# Fitting an antibody to a charged helical surface

How does an antibody grip a surface where acidic and basic side chains crowd together beside exposed leucines? A charge that suits one neighbour may repel the next, and covering a polar group costs it its water. This is the problem posed by our target, an HPt domain-containing protein from Legionellales.

Target sequence: MSHTKPPIDWSHCLQRCNNNATLAHDLLNMLAKELPQNKLAIQQAQKESSNANLQQHIHKLHGACACCGADSLQRMLAQLENKLSQQQTLSQQTINALLDEIDRTLLAIQTTSYLSAAS

Starting antibody Fv: VH: QVQLVQSGAEVKKPGSSVKVSCKASGGTFSDLIISWVRQAPGQGLEWMGGIRVGLGTTNYAQKFQGRVTITADESTSTAYMELSSLRSEDTAVYYCARLGELYSESGDREAYALDIWGQGTTVTVSS VL: QSALTQPASVSASPGQSITISCTGTSSDDGRLLYVSWYQQHPGKAPKLLIFDASERASGVSHRFSGSKSGNTASLTISGLQAEDEADYYCASLRPQLRIVFGTGTKVTVL

Co-folded model of the target and the binder:
Amino acid sequence: MSHTKPPIDWSHCLQRCNNNATLAHDLLNMLAKELPQNKLAIQQAQKESSNANLQQHIHKLHGACACCGADSLQRMLAQLENKLSQQQTLSQQTINALLDEIDRTLLAIQTTSYLSAAS
Amino acid sequence: QVQLVQSGAEVKKPGSSVKVSCKASGGTFSDLIISWVRQAPGQGLEWMGGIRVGLGTTNYAQKFQGRVTITADESTSTAYMELSSLRSEDTAVYYCARLGELYSESGDREAYALDIWGQGTTVTVSS
Amino acid sequence: QSALTQPASVSASPGQSITISCTGTSSDDGRLLYVSWYQQHPGKAPKLLIFDASERASGVSHRFSGSKSGNTASLTISGLQAEDEADYYCASLRPQLRIVFGTGTKVTVL
């Protein structure tokens, strides 16, 4: 059950932006521009087996998702950040799930921003 | 629902260009995401590129970068794919297809797939 | 060269079940995301069968089912019928709406 919630719920994004559609669209587009670099940084930190670097990148991405209402990715990042704060190592399977959720979020923004731009 | 109807078969000489049309009906054209997919005789499906019609943004497969141009004309609800500098290996059937947003049976999980296809346009490149 | 590998052919007798695999790689293009399956009869456009690895498209027979485990997606056709003889393709969706197709499988009904 890897997809129990959508990566972007447009109504929730609007609510977080006080129903300012332009702001919600801009924040999601900013996230979409950063996600590819975040993905590469997470991959590199895992390759180096650096929990400190991994935690840093996950924390930063978690904050960005919270600002723009990328709820599914935000929840996953919160769980992983908590595990890393407890000194737990993330398996490659867990990292692959994170990379997939980043891609799901990116795809949702790339399709949802089309619908938002029509407003 | 949305339908995609493509232009007819073309016979072209090497070095020329072809422009295939894909007319959409039913639904809102500016909401469509149109992909172009080709299939050489006896070969598999190959993604060439796509366009988000409402934004006009395009993305192309690296193999076709520099030879393919995908456009859309909102006034006629028609997408176009133009392939230049044709070679014999460009002989293929060319499809347009909608990348649709689909939902699970419960209705709470969205996904994406090519759910509506044009009938295909045969392009033959021969001397 | 495709990041998604399928068997070239599969055959079985009417009434039997077959499974077609679609195996990705460790590369970014080889990850299986929003896996879809397409059926293509000769001379016809592809038709969507399965989306999101396991959801049947509208109007598709319950004889078709999909699953995904690890880096392999599978299409199963139960109760094989003559009209199931076709080519079958998996696909995944990548960022910037790029689509990666599998190598394709010809299904023959004996």

Every structure and binding effect here is a prediction model's informed guess, not a measurement. Antibody residues are marked HC (heavy chain) or LC (light chain), and unmarked residues are the target's. Numbering runs sequentially along each chain.

## 1. LC 28 and 33

LC D28 forms a salt bridge with K39 near the like-charged D103, and LC L33 rests on D103 and R104. What happens if we swap D to Q at LC position 28 and L to E at LC position 33?

Predicted binding falls sharply, and no reliable pose emerges. Losing the bridge and placing an acid beside D103 could both contribute.

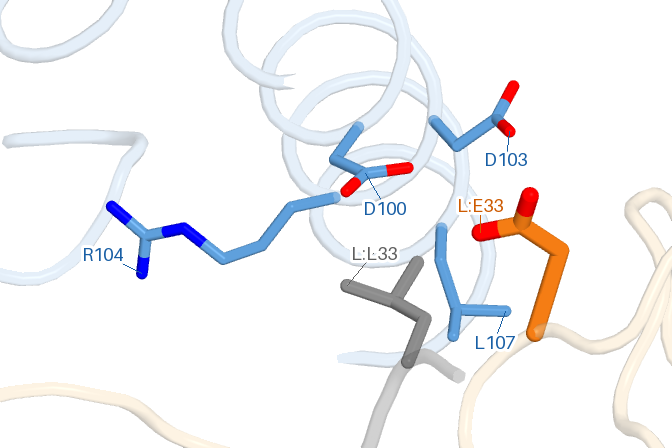
L to E at LC 33 near D100, D103, R104 and L107, with the old side chain gray, the new one orange and the target blue. Here and below, any dashes link polar atoms that lie close in one sampled model; the text counts only contacts that most of the models share.

## 2. HC 110 and LC 34

HC E110 lies against P6, while LC Y34 covers R104 and L107 and hydrogen-bonds to R104. Is a mutant with E to Y at HC position 110 and Y to R at LC position 34 worth synthesizing?

No, it is predicted to bind far worse, with no convincing placement. The new arginine would face R104, a plausible source of repulsion.

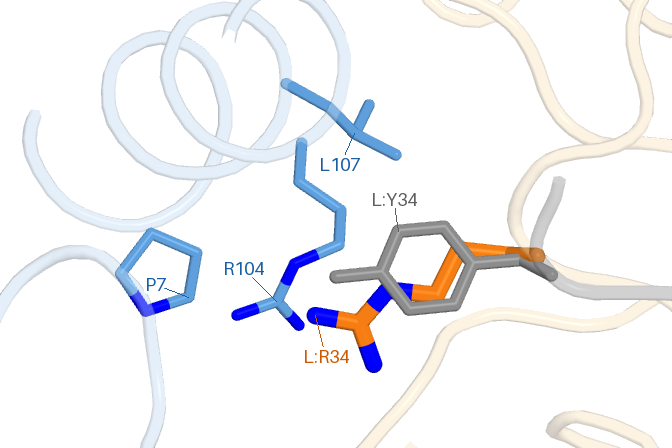
Y to R at LC 34, with P7, R104 and L107.

## 3. HC 110 and LC 94

LC R94 pairs with D103 but sits near K39. How does Y in place of R at LC position 94, together with E to Y at HC position 110 over P6, affect the favourability of binding?

It goes up in the prediction, making this the best design so far. HC Y110 packs on P6, and LC Y94 grazes L107. The antibody shifts, and HC R52 hydrogen-bonds to the T112 backbone. A ring suits proline, and removing charge near K39 may offset the lost bridge. With HC Y110 tolerated here, LC R34 looks the likelier culprit in mutant 2.

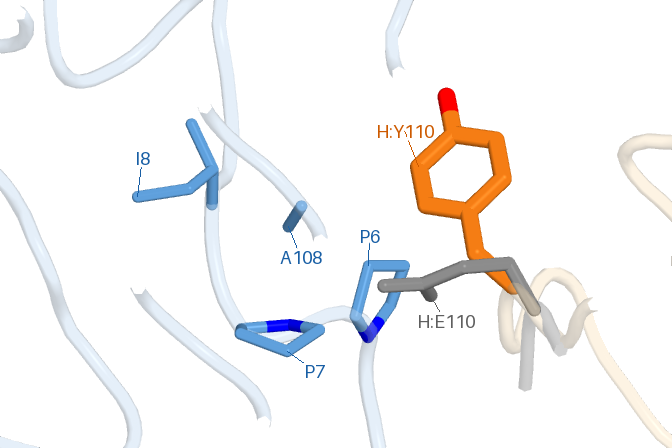
E to Y at HC 110, with P6, P7, I8 and A108.

## 4. HC 52 and LC 94

HC R52 touches T111 and bonds to the T112 backbone, while LC Y94 only brushes L107. Would R to G at HC position 52 and Y to N at LC position 94 make a better binder?

Probably not: the prediction is far worse, and the pose uncertain. Glycine cannot replace arginine's reach, though the asparagine may also matter.

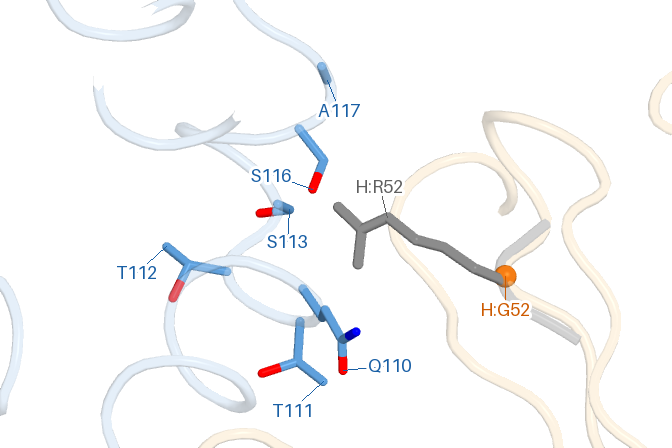
R to G at HC 52, overlaid on the earlier pose beside Q110, T111 and T112.

## 5. LC 33 and 34

LC L33 now lies across D100, D103 and R104, and LC Y34 across R104 and L107. Does the antibody bind better with L to N at LC position 33 and Y to S at LC position 34?

No, far worse by prediction, with no dependable pose. These small polar residues probably leave too much of the helix uncovered.

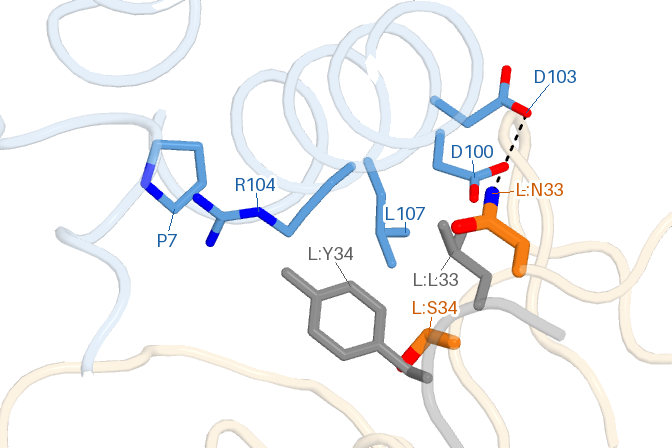
L to N at LC 33 and Y to S at LC 34, with D100, D103, R104 and L107.

## 6. HC 101 and LC 33

HC E101 has no consistent contact, whereas LC L33 spans D100, D103 and R104. With E to K at HC position 101 and L to H at LC position 33, is binding tightened or loosened?

Greatly loosened, the model suggests, and it settles on no pose. Acid, amide and histidine at LC 33 have each accompanied a steep drop, hinting that a nonpolar side chain fits best against these residues' carbon stems.

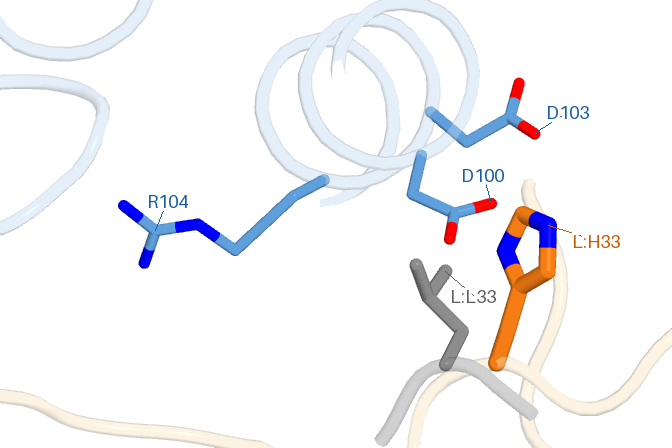
L to H at LC 33, with D100, D103 and R104.

## 7. HC 100 and LC 96

HC G100 makes no lasting contact, and LC Q96 bonds to Q110 through its own backbone. What happens with G to S at HC position 100 and Q to D at LC position 96?

Predicted binding increases, and both swaps join the best design so far. LC D96 keeps the backbone bond and adds a side-chain bond to Q110, whose amide suits a carboxylate partner. LC D28 gains a bond to Q43, while HC R52 loses its bond to T112. HC S100 still makes no steady contact, so any help from it is probably indirect.

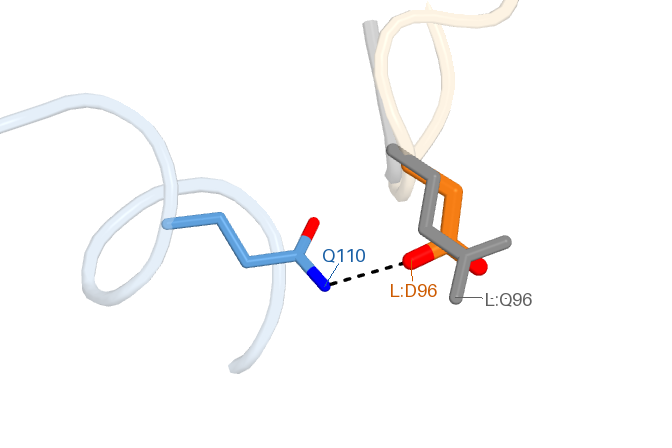
Q to D at LC 96, beside Q110.

## 8. HC 109 and LC 97

HC R109 skims S2 and T4, and LC L97 has no steady partner. Is R to L at HC position 109 with L to Q at LC position 97 worth making?

Likely yes: predicted binding improves, and this becomes the best design so far. HC L109 packs against H3 and T4, while LC Q97 hydrogen-bonds to T111 and the Q110 backbone. HC E101 also engages T112 and S113. Leucine seems to fit the target's N-terminal tail, and glutamine to satisfy the helix's polar end.

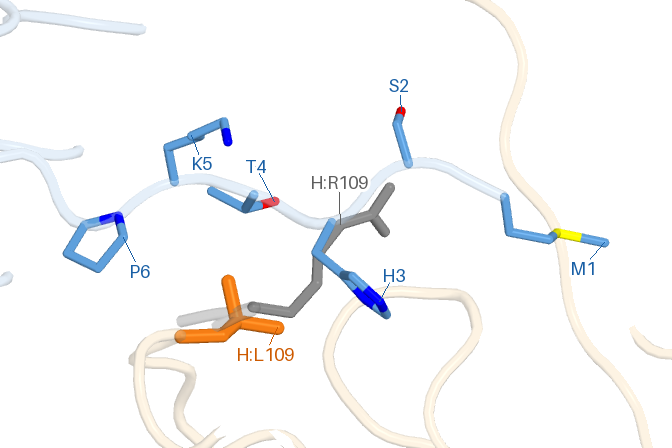
R to L at HC 109, with S2, H3 and T4.

## 9. LC 31 and 97

LC R31 bonds to N96 and forms a salt bridge with D100, while LC Q97 bonds to Q110 and T111. How do R to V at LC position 31 and Q to L at LC position 97 affect favourability?

The computed value goes far down, without a trustworthy pose. Neither new side chain can form those bonds. Earlier designs docked with LC L97, so suspicion falls mainly on losing the arginine.

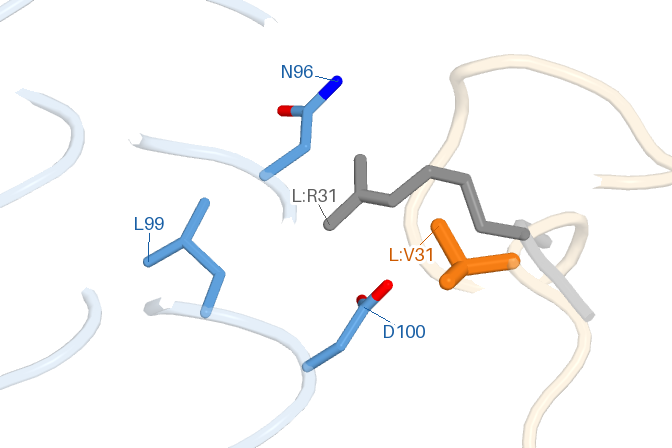
R to V at LC 31, overlaid on the earlier pose beside N96, L99 and D100.

## 10. HC 52 and 109

HC R52 now bonds to S116 and the Q110 backbone, and HC L109 rests on H3 and T4. Would R to G at HC position 52 and L to R at HC position 109 improve the binder?

Probably not; predicted binding is worse. HC G52 loses touch, HC R109 only grazes S2 and T4, and the pose moves. Bonds to T111, T112 and the S113 backbone also go, suggesting that these contacts support one another.

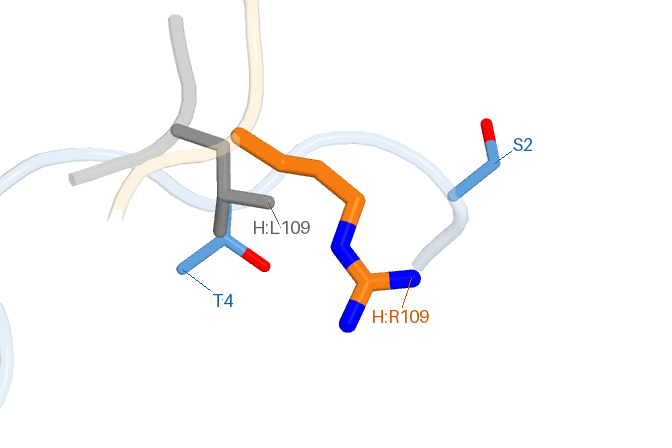
L to R at HC 109 beside S2 and T4, with the old binder overlaid on the new pose.

## 11. HC 109 and LC 97

HC L109 covers H3 and T4, and LC Q97 bonds to Q110 and T111. Is binding better with L to R at HC position 109 and Q to V at LC position 97?

No, it is predicted to be worse. Arginine again merely skims the tail, and valine brushes L107, Q110 and T111 without hydrogen bonding. Giving up both kinds of contact gained in mutant 8 probably explains the decline.

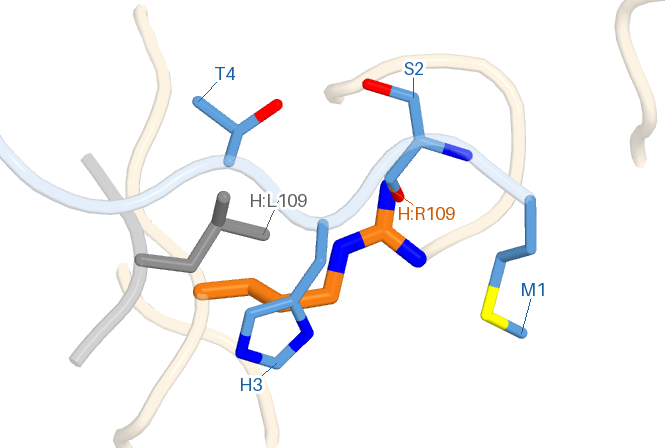
L to R at HC 109 beside M1, H3 and T4, with the old binder overlaid on the new pose.

## 12. HC 112 and LC 52

HC Y112 packs on L107 and T111 and bonds to T112, while LC D52 lightly touches T4. Do Y to F at HC position 112 and D to W at LC position 52 tighten or loosen binding?

They loosen it, by the look of the prediction. HC F112 keeps the packing and adds A108 but lacks the hydroxyl for T112. LC W52 finds no stable contact, so its bulk apparently offers no compensation.

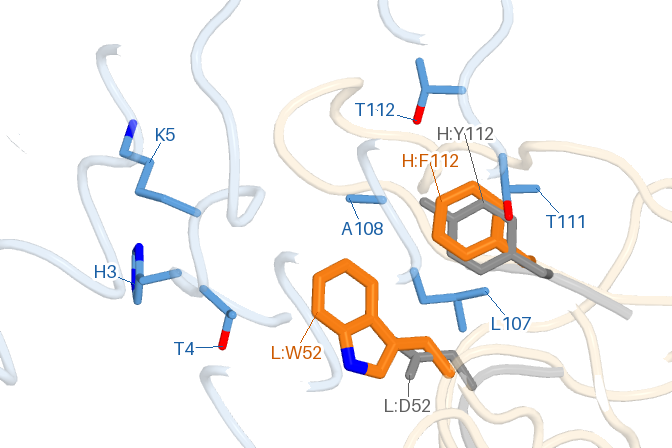
Y to F at HC 112 and D to W at LC 52, with T4, L107, A108, T111 and T112.

## 13. HC 109 and LC 31

HC L109 sits on H3 and T4, and LC R31 holds N96 and D100. What follows from L to F at HC position 109 and R to P at LC position 31?

Predicted binding decreases steeply. HC F109 leaves H3 and T4 and just reaches P6, so being hydrophobic seems insufficient here. LC P31 only grazes D100, and the lost salt bridge is again a likely cost.

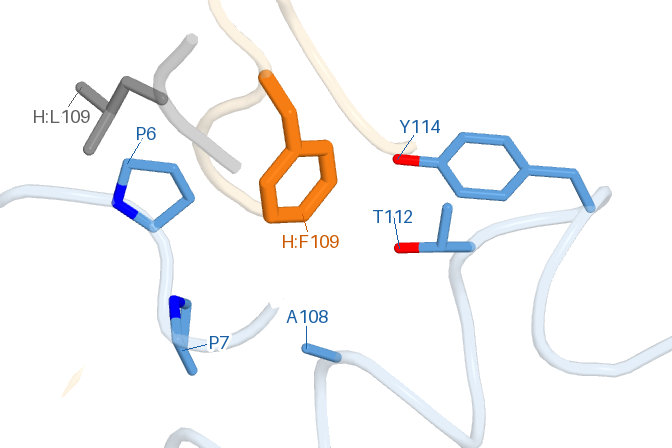
L to F at HC 109 near P6 and P7, with the old binder overlaid on the new pose.

## 14. LC 52 and 54

LC D52 and LC S54 make glancing contact with T4 and S2, respectively. Is D to Q at LC position 52 with S to F at LC position 54 worth synthesizing?

No, it is expected to bind far worse, and no clear pose appears. Such faint contacts do not explain so large a drop.

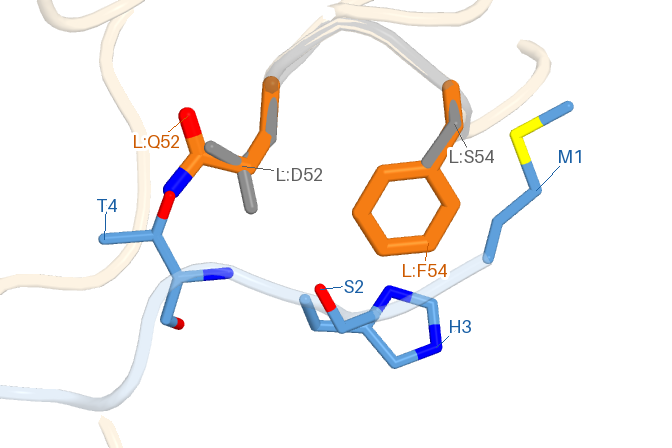
D to Q at LC 52 and S to F at LC 54, overlaid on the earlier pose beside S2 and T4.

## 15. HC 99 and 101

HC L99 brushes T111, while HC E101 lies against T112 and bonds to the backbone and side chain of S113. How do L to Q at HC position 99 and E to R at HC position 101 affect favourability?

It drops greatly in the model, leaving no credible pose. Arginine cannot accept hydrogen bonds as glutamate does. Yet lysine here accompanied a collapse before those bonds existed, so charge or the partner swaps may also matter.

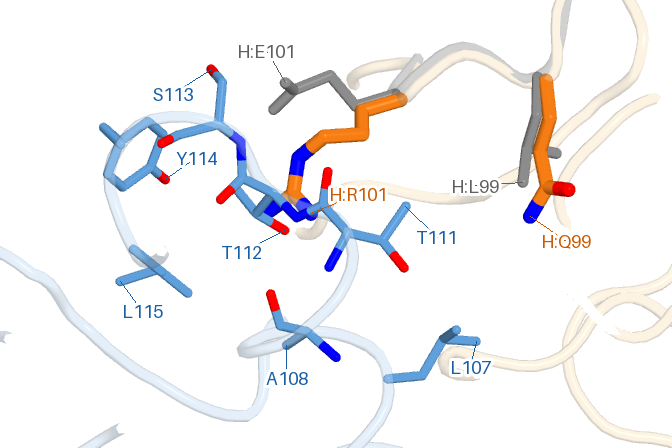
L to Q at HC 99 and E to R at HC 101, overlaid on the earlier pose beside T111, T112 and S113.

## What does this target want?

Mutant 8 is the best overall, predicted to bind far better than the start. It carries HC S100, L109 and Y110, and LC Y94, D96 and Q97.

Final sequence: VH: QVQLVQSGAEVKKPGSSVKVSCKASGGTFSDLIISWVRQAPGQGLEWMGGIRVGLGTTNYAQKFQGRVTITADESTSTAYMELSSLRSEDTAVYYCARLSELYSESGDLYAYALDIWGQGTTVTVSS VL: QSALTQPASVSASPGQSITISCTGTSSDDGRLLYVSWYQQHPGKAPKLLIFDASERASGVSHRFSGSKSGNTASLTISGLQAEDEADYYCASLYPDQRIVFGTGTKVTVL

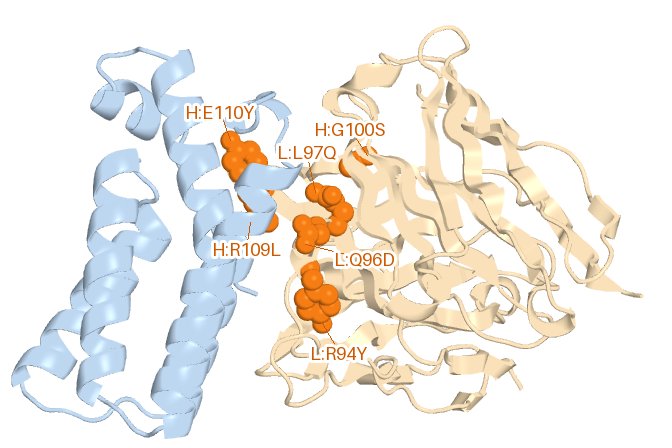
The final complex, with the target pale blue, the antibody pale orange and the changed side chains as orange spheres.

Every mutant pairs swaps, so individual preferences remain inferences. Along the helix, the predictions favor nonpolar cover of D100, D103, R104 and L107 by LC L33 and Y34, with LC L93 and P95 alongside. Charges belong beside their opposites: LC R31 at D100 and LC D28 at K39.

From Q110 to S116, the predictions favor hydrogen-bonding side chains: LC D96 and Q97, and HC R52, E101 and the hydroxyl-bearing Y112. The N-terminal tail appears to prefer leucine at HC 109 against H3 and T4, and to accommodate tyrosine at HC 110 over P6.

They argue against polar replacements at LC 33, positive charge at LC 34 or HC 101, arginine or phenylalanine at HC 109, added bulk at LC 52 and 54, and trading established hydrogen bonds for nonpolar surface.